Side-chain replacements in a minibinder against an ArnR1-like protein

The starting design is a 74-residue minibinder that lays two helices against an ArnR1-like winged helix-turn-helix domain-containing protein from a Thermoprotei archaeon. All structures and binding effects described here come from computed models of the complex, not from measurements.

Target sequence, possibly one domain of the protein: MFMGNKVEESYKRFERYRALTYRFFRAYGALNILMLLELLGPASLLSEVARYTKGGAGLRLLEELGLVKRFKADRTEVVMLTDKGSRVARLLIQACDVILEGDRDG

Starting binder sequence: EDEDEESEEFIELLGFLRRMFYRRFENGDEEDRKFLIRRMAIILKALRKTADGEVQEIVEEFLEELEELWEELQ

Folding the sequences together gives this model.
Amino acid sequence: MFMGNKVEESYKRFERYRALTYRFFRAYGALNILMLLELLGPASLLSEVARYTKGGAGLRLLEELGLVKRFKADRTEVVMLTDKGSRVARLLIQACDVILEGDRDG
Amino acid sequence: EDEDEESEEFIELLGFLRRMFYRRFENGDEEDRKFLIRRMAIILKALRKTADGEVQEIVEEFLEELEELWEELQ
């Protein structure tokens, strides 16, 4: 009986994460752009990442979540990570590295 | 006045970019530092094409700093 409350709280917490991950899933390229910006240095020209943006949804989501900042001077646009964006990107890269680290022996 | 507000926003963003650069530069090894300088130069040179006034001065000053840092790494 009372174990149900703890399980229910876990599912409620999970639903918040699922809503967030679903937004990332629907926003083409958001996770990839985030990681790429961390790897290129904290910033890039929009033209350097444009092939991963397709329709802008990924960058828009990252901006809405406070993970990137964008600024445009005339025809030049720069995309840069915020401090939060860099922390998230590093965690994602670490997760990818863990997934990949067992693949070498084969 | 709208132009002044927009210029101030650019100056703040350039300041943020500069702080992010030095944070990574100070924590990086020699290859990281060379990579960061090259990356930042690309961005600043692109911004220089359209910058004027105070923004242009900041961009030019930052580019000069990068040249000095590059020479120190050689």
């Amino acid at each position: 009986m009372f174990m149900g409350n703890k399980v229910e709280e876990s599912y409620k917490r999970f639903e918040r994460y699922r809503a967030l991950t679903y937004r990332f899933f629907r926003a083409y390229g958001a996770l990839n752009i985030l990681m790429l910006l961390e790897l290129l240095g904290p910033a890039s020209l929009l033209s350097e990442v444009a092939r991963y943006t397709k329709g802008g949804a990924g960058l828009r989501l990252l901006e809405e979540l406070g993970l990137v900042k964008r600024f445009k001077a005339d025809r030049t646009e720069v995309v840069m990570l915020t401090d939060k964006g860099s922390r998230v990107a590093r965690l994602l890269i670490q997760a990818c590295d863990v997934i990949l680290e067992g693949d070498r022996d084969g | 006045e709208d132009e002044d507000e927009e210029s101030e926003e650019f100056i703040e963003l350039l300041g943020f970019l500069r702080r992010m650069f030095y944070r990574r530069f100070e924590n990086g090894d020699e290859e990281d530092r060379k990579f960061l300088i090259r990356r930042m130069a690309i961005i600043l040179k692109a911004l220089r094409k359209t910058a004027d006034g105070e923004v242009q001065e900041i961009v030019e000053e930052f580019l000069e700093e990068l040249e000095e840092l590059w020479e120190e790494l050689q």

On the binder's first helix, F10, L13, F16 and L17 cover a mostly strand-borne target surface around K69, F71 and M80. Further along, binder M20 rests on target P42, and binder R23 and R24 form salt bridges with target D83 and E38, respectively. On the second helix, F35 and R39 meet target L40, with R39 also pairing with target E48. Binder I43, A46, L47 and T50 then run across target S44, L45 and V78 toward A73 and D74. Each variant is made from, and compared with, the current lead, meaning the best design so far.

R24I makes the modelled interaction much weaker. The binder's arginine pairs with target E38, hydrogen bonds to the E38 backbone and to S86, and lies against G41 and P42. With isoleucine, the binder cannot be placed reliably. A short, branched hydrocarbon probably has little to offer this partly polar site, and the starting design remains the current lead.

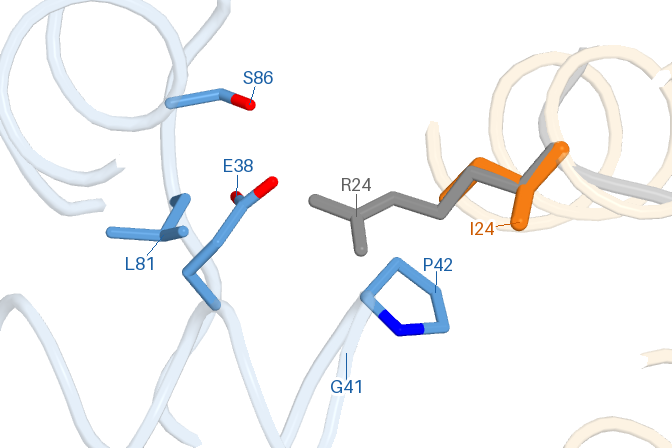
R24I beside target E38, P42 and S86, with the old side chain in gray, the new one in orange and target residues in blue. Only one of the repeated predictions is pictured each time, with dashes for its possible hydrogen bonds; the text goes by what most predictions agree on, which may be fewer bonds.

L13F is predicted to improve binding. Binder L13 touches target K69 and F71, and phenylalanine keeps both while reaching V78 and M80. Binder M20 also gains contact with target M80, although binder I43 leaves target A43. The larger ring appears to cover this hydrophobic patch more completely. L13F is carried forward.

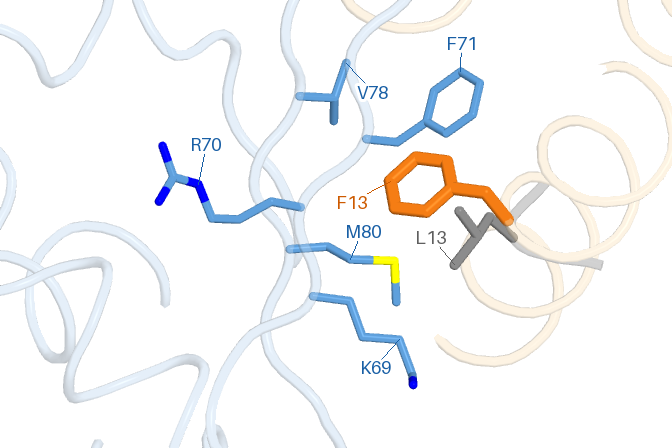
L13F among target K69, F71, V78 and M80.

With F35L+L36V, computed binding goes down. Binder F35 rests on target L40, whereas leucine only grazes L39 and L40. Binder position 36 makes little contact in either form. Binder R39 gains contacts, but R24 loses its hydrogen bond to target S86. Poorer coverage of target L40 is a plausible cause, though the two replacements are not separated.

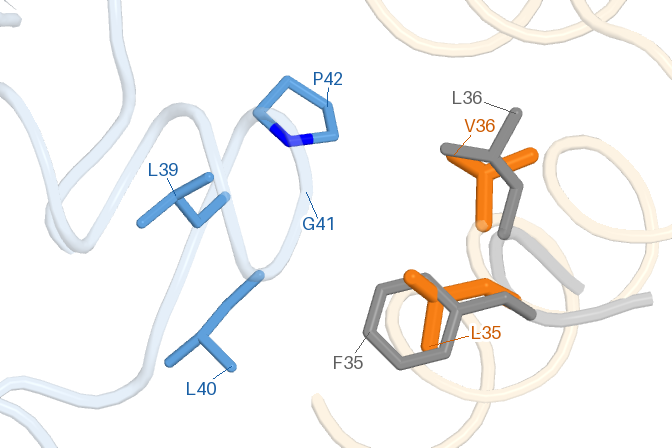
F35L+L36V next to target L39, L40, G41 and P42.

M20N+F35M weakens the modelled interaction. Binder M20 spans target P42, M80 and D83. Of these, asparagine retains only P42, while adding a hydrogen bond to the target's L81 backbone. Methionine at binder position 35 still lies against target L40. The new polar contact may not repay the lost packing, but either replacement could be responsible.

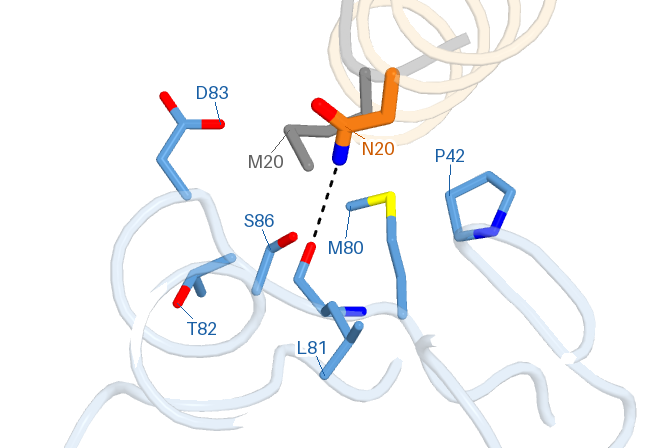
M20N near target P42, M80, L81 and D83.

For F13M+R24H, computed binding falls sharply. Methionine at binder position 13 no longer reaches target V78. Histidine at position 24 hydrogen bonds to target E38 and touches P42, but lacks arginine's salt bridge and its bond to S86. Both sites give up contacts, so both may contribute to the decline.

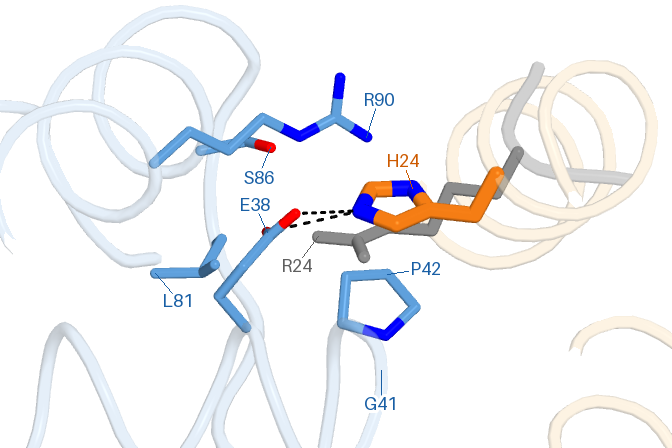
R24H with target E38, P42, S86 and R90.

F10T+F21Q is predicted to impair binding severely. The immediate partners do not change: binder position 10 still meets target F71, and position 21 still only brushes target P42. Elsewhere, binder M20 leaves target M80, and binder R24 and R39 lose their hydrogen bonds to target S86 and the L40 backbone, respectively. Threonine offers less surface than phenylalanine and might let the binder shift, but the local contacts do not explain so large an effect.

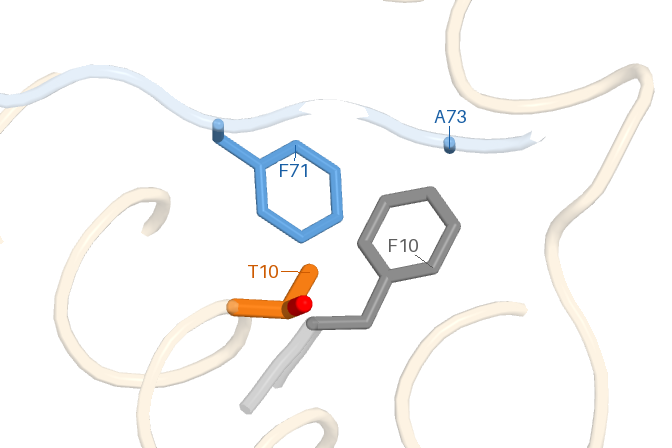
F10T facing target F71 and A73.

After R39Y, the modelled interaction gets much weaker. The binder's arginine forms a salt bridge with target E48 and a hydrogen bond to the L40 backbone. Tyrosine trades these for packing against target L40 and S44 and a hydrogen bond to S44, while binder I43 loses touch with target S44 and L45. This site seems to favor a flexible, positively charged side chain over a neutral ring.

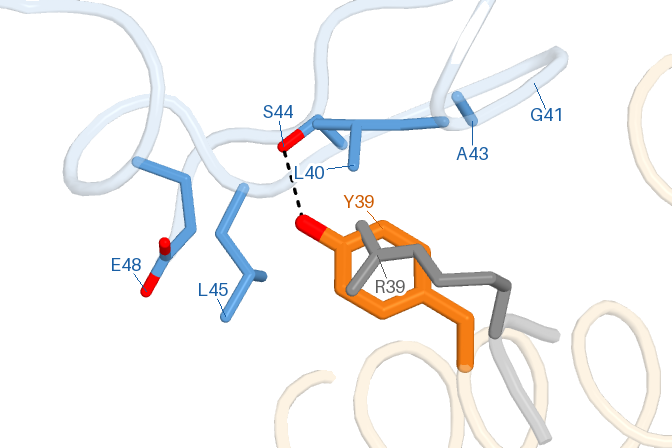
R39Y alongside target L40, S44, L45 and E48.

With R24Y+F35R, computed binding goes up. Binder Y24 hydrogen bonds to target E38 and S86 and lies against E38 and P42. The salt bridge is gone, but so is the positive charge close to target R90. Binder R35 keeps phenylalanine's contact with target L40 and adds hydrogen bonds to the L39 and L40 backbone, while binder R39 gains one to the target's A43 backbone.

Unlike the earlier histidine, tyrosine reaches both polar partners, and R35 may suit exposed carbonyls at the end of the target helix. Neither replacement can be credited alone, and both enter the current lead.

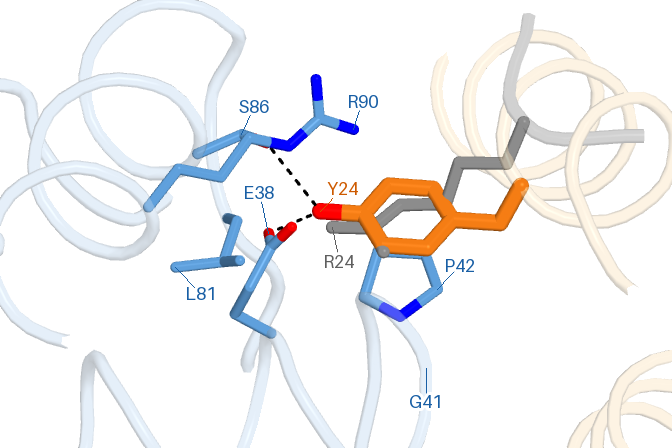
R24Y amid target E38, P42, S86 and R90.

L17I+I43W brings a large drop in computed binding. In the current lead, binder L17 sits on target M80, and binder I43 fits against target A43, S44, L45 and V78. The variant yields no dependable arrangement of the complex. Tryptophan may be too bulky for its site, or the branching of isoleucine may suit position 17 poorly.

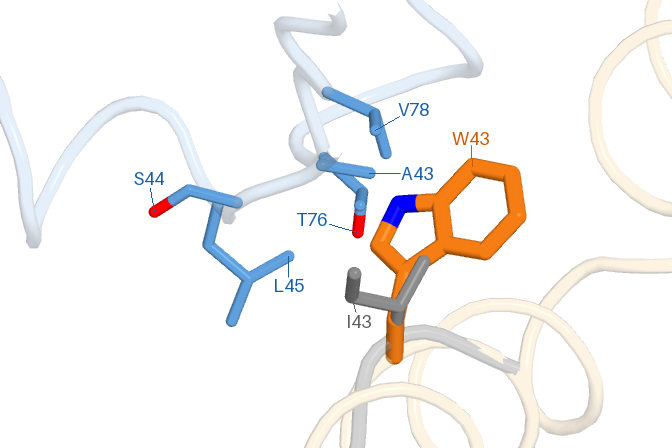
I43W laid onto the earlier design's pose, with target A43, S44, L45 and V78.

D2P+F10L is predicted to impair binding. Binder position 2 lies in a loop and has no persistent target contact with either residue. Binder F10 touches target F71 and A73, whereas leucine reaches only F71, and binder T50 also stops packing against A73. These losses point tentatively to position 10.

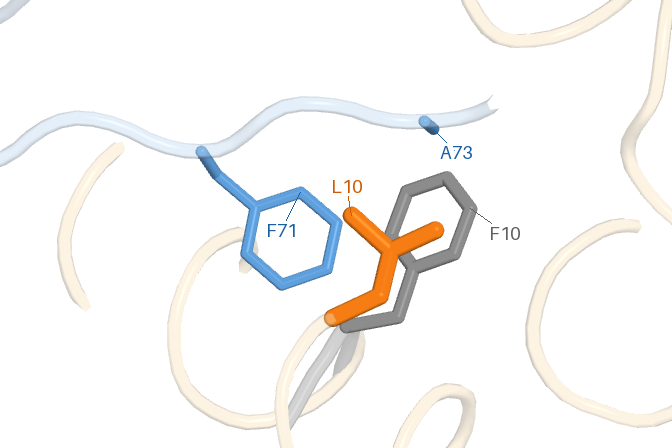
F10L from the D2P+F10L variant, beside target F71 and A73.

F10L on its own also weakens the modelled interaction, so the proline is not needed for a decline. Binder positions 10 and 50 again lose their packing against target A73, although binder F13 regains target K69. The broad aromatic ring probably covers this end of the target strand better than leucine can.

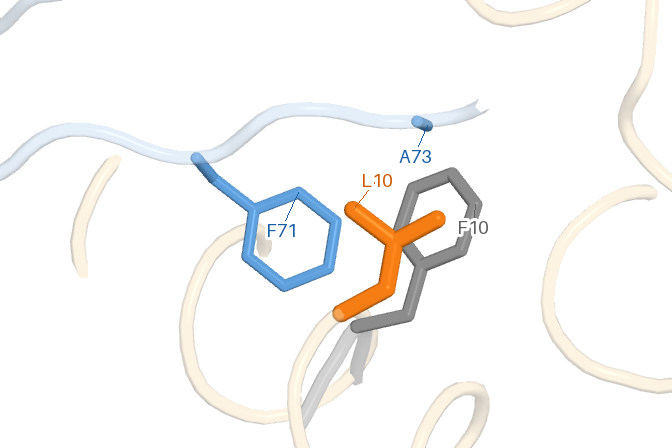
The single replacement F10L, with target F71 and A73.

F10L+F16D leaves computed binding about level. Leucine shows the same loss of target A73. Binder F16 lies against target K69, M80 and T82, whereas aspartate keeps M80 and forms a salt bridge with K69. Since F10L alone is unfavorable, the new charge pair appears to offset its cost. The current lead is unchanged.

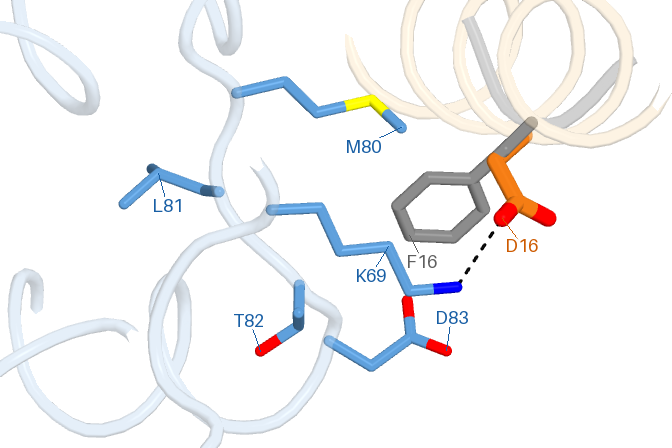
F16D near target K69, M80 and T82.

With F13W+F21W, the modelled interaction gets weaker. Tryptophan at binder position 13 meets target F71, V78 and M80, just as phenylalanine does, and position 21 stays at the fringe of target P42. Meanwhile, binder E9, F16 and T50 lose packing against target F71, T82 and A73, respectively. The added bulk finds no new partner and may displace its neighbors, though which tryptophan matters is unresolved.

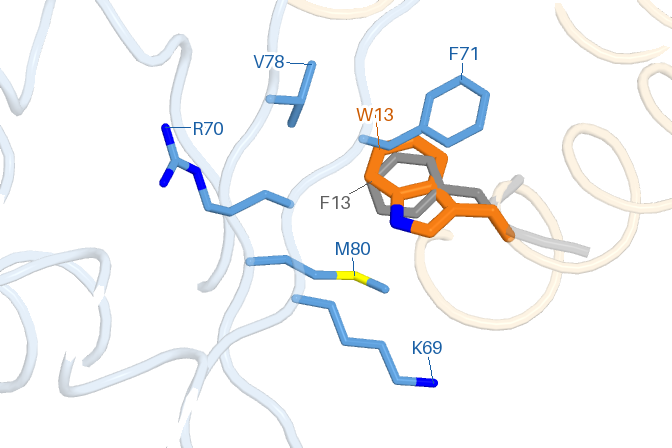
F13W against target F71, V78 and M80.

F16D+T50V strengthens the modelled interaction. Binder D16 again pairs with target K69 and touches M80, this time with binder F10 retained. Valine at binder position 50 meets target A73 and D74, as threonine does. Binder F13 and A46 regain target K69 and L45, while binder F10 and I43 lose target A73 and L45. The earlier compensation by F16D suggests that the salt bridge helps, and valine's share is unknown. Both replacements are carried forward.

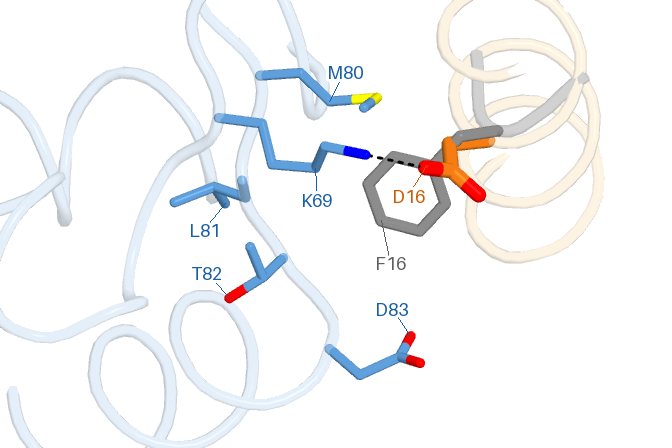
F16D from the F16D+T50V variant, with target K69, M80 and T82.

L17K+R35F is predicted to impair binding greatly. It removes the binder leucine that rests on target M80 and the arginine that bonds to the target's L39 and L40 backbone, and the binder's placement becomes uncertain. Earlier designs dock with F35, which makes the lysine the likelier cause.

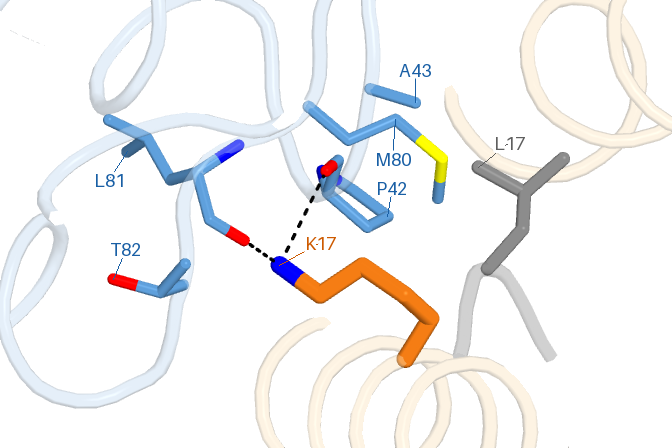
L17K beside target P42, A43 and M80.

Computed binding is essentially unchanged by L36N+V50N. Binder position 36 only skims target L40, G41 and P42 with either side chain. Asparagine at binder position 50 gives up target D74 but still touches A73 and hydrogen bonds to its backbone. Both positions seem to tolerate a polar residue, although opposing effects could cancel. Neither replacement is kept.

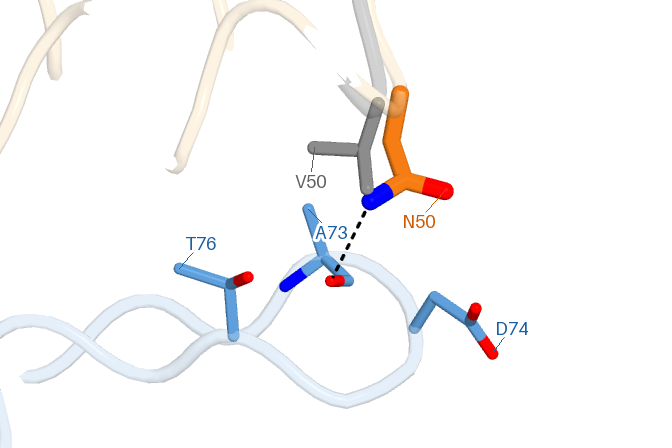
V50N next to target A73, D74 and T76.

R23K makes little difference to the modelled interaction. Lysine preserves the binder's salt bridge with target D83 and avoids arginine's close approach to target R90, with no evident gain. Either positive side chain appears to serve, and the current lead retains R23.

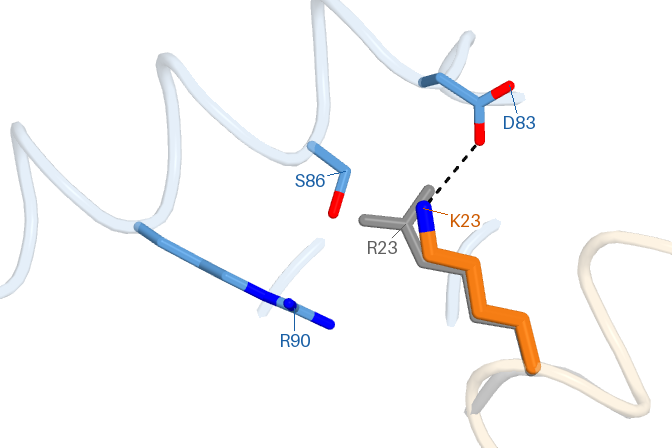
R23K with target D83, S86 and R90.

F10L+R39N lowers computed binding. Binder position 10 still touches target F71. Asparagine at binder position 39 keeps the hydrogen bond to the target's L40 backbone, but loses the salt bridge with E48, the bond to A43 and the packing against L40. This fits a need for arginine's length and charge, but F10L is unfavorable by itself in an earlier lead, so the loss cannot be assigned to R39N alone.

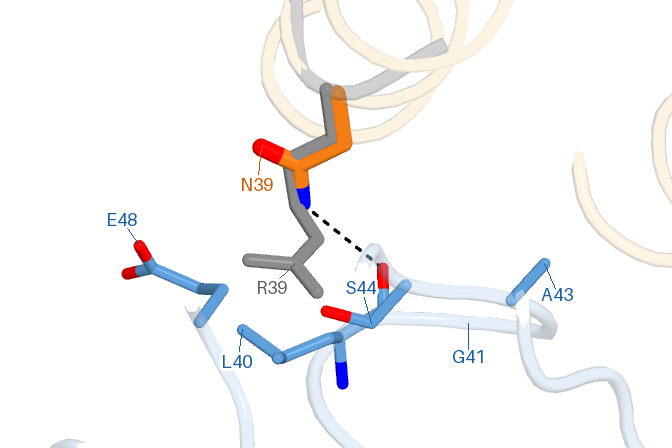
R39N among target L40, A43 and E48.

L17K alone makes the modelled interaction far weaker. Where leucine lies against target M80, lysine leaves the complex without a trustworthy arrangement, even with binder R35 present. This replacement is therefore enough to account for the result of L17K+R35F, probably because it forces a charge into a hydrophobic part of the interface.

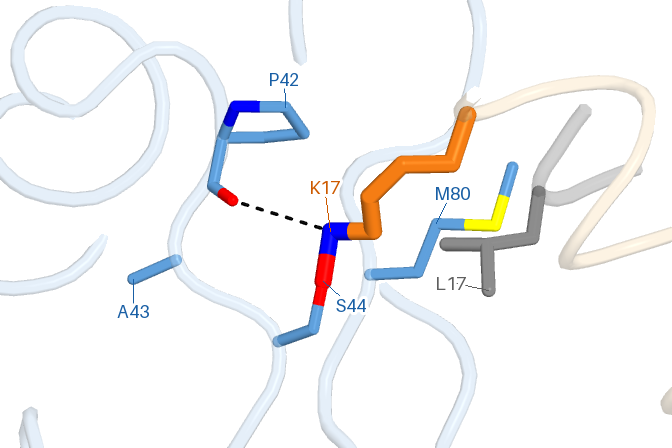
The single replacement L17K, near target P42, A43, S44 and M80.

The best design overall carries L13F+F16D+R24Y+F35R+T50V. Its predicted binding is much stronger than that of the starting design, and its interface is modelled with confidence.

Final binder sequence: EDEDEESEEFIEFLGDLRRMFYRYFENGDEEDRKRLIRRMAIILKALRKVADGEVQEIVEEFLEELEELWEELQ

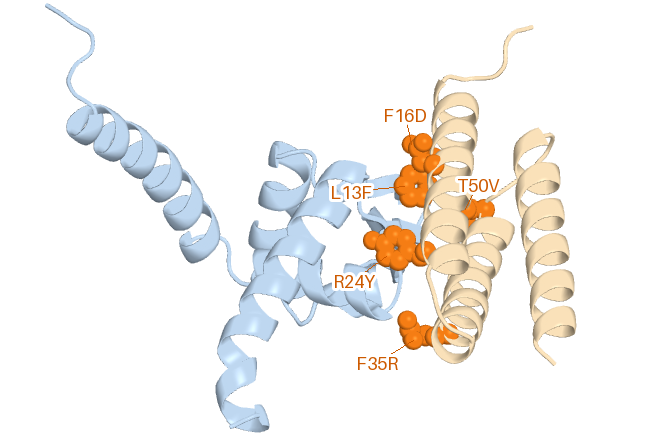
The whole final complex, with the target in pale blue, the binder in pale orange and side chains that differ from the start as orange spheres.

The predictions favor a binder that covers target F71, V78 and M80 with hydrophobic side chains of suitable size: phenylalanine at binder positions 10 and 13, leucine at 17, methionine at 20 and isoleucine at 43. Around this patch they favor matched polar groups, with binder D16 opposite target K69, arginine or lysine at 23 opposite target D83, and binder R39 reaching target E48 and the nearby backbone. Binder Y24, linking target E38 and S86, and binder R35, bonding to the target's L39 and L40 backbone, are supported as a pair.

The clearest things to avoid in the binder, each disfavored on its own, are lysine at 17, isoleucine at 24, tyrosine at 39 and leucine at 10. Combined replacements argue less directly against tryptophan at 13 or 43 and against short polar side chains at 10, 20 or 39. In these models, a new hydrogen bond is generally a poor trade for established packing or the salt bridge to target E48.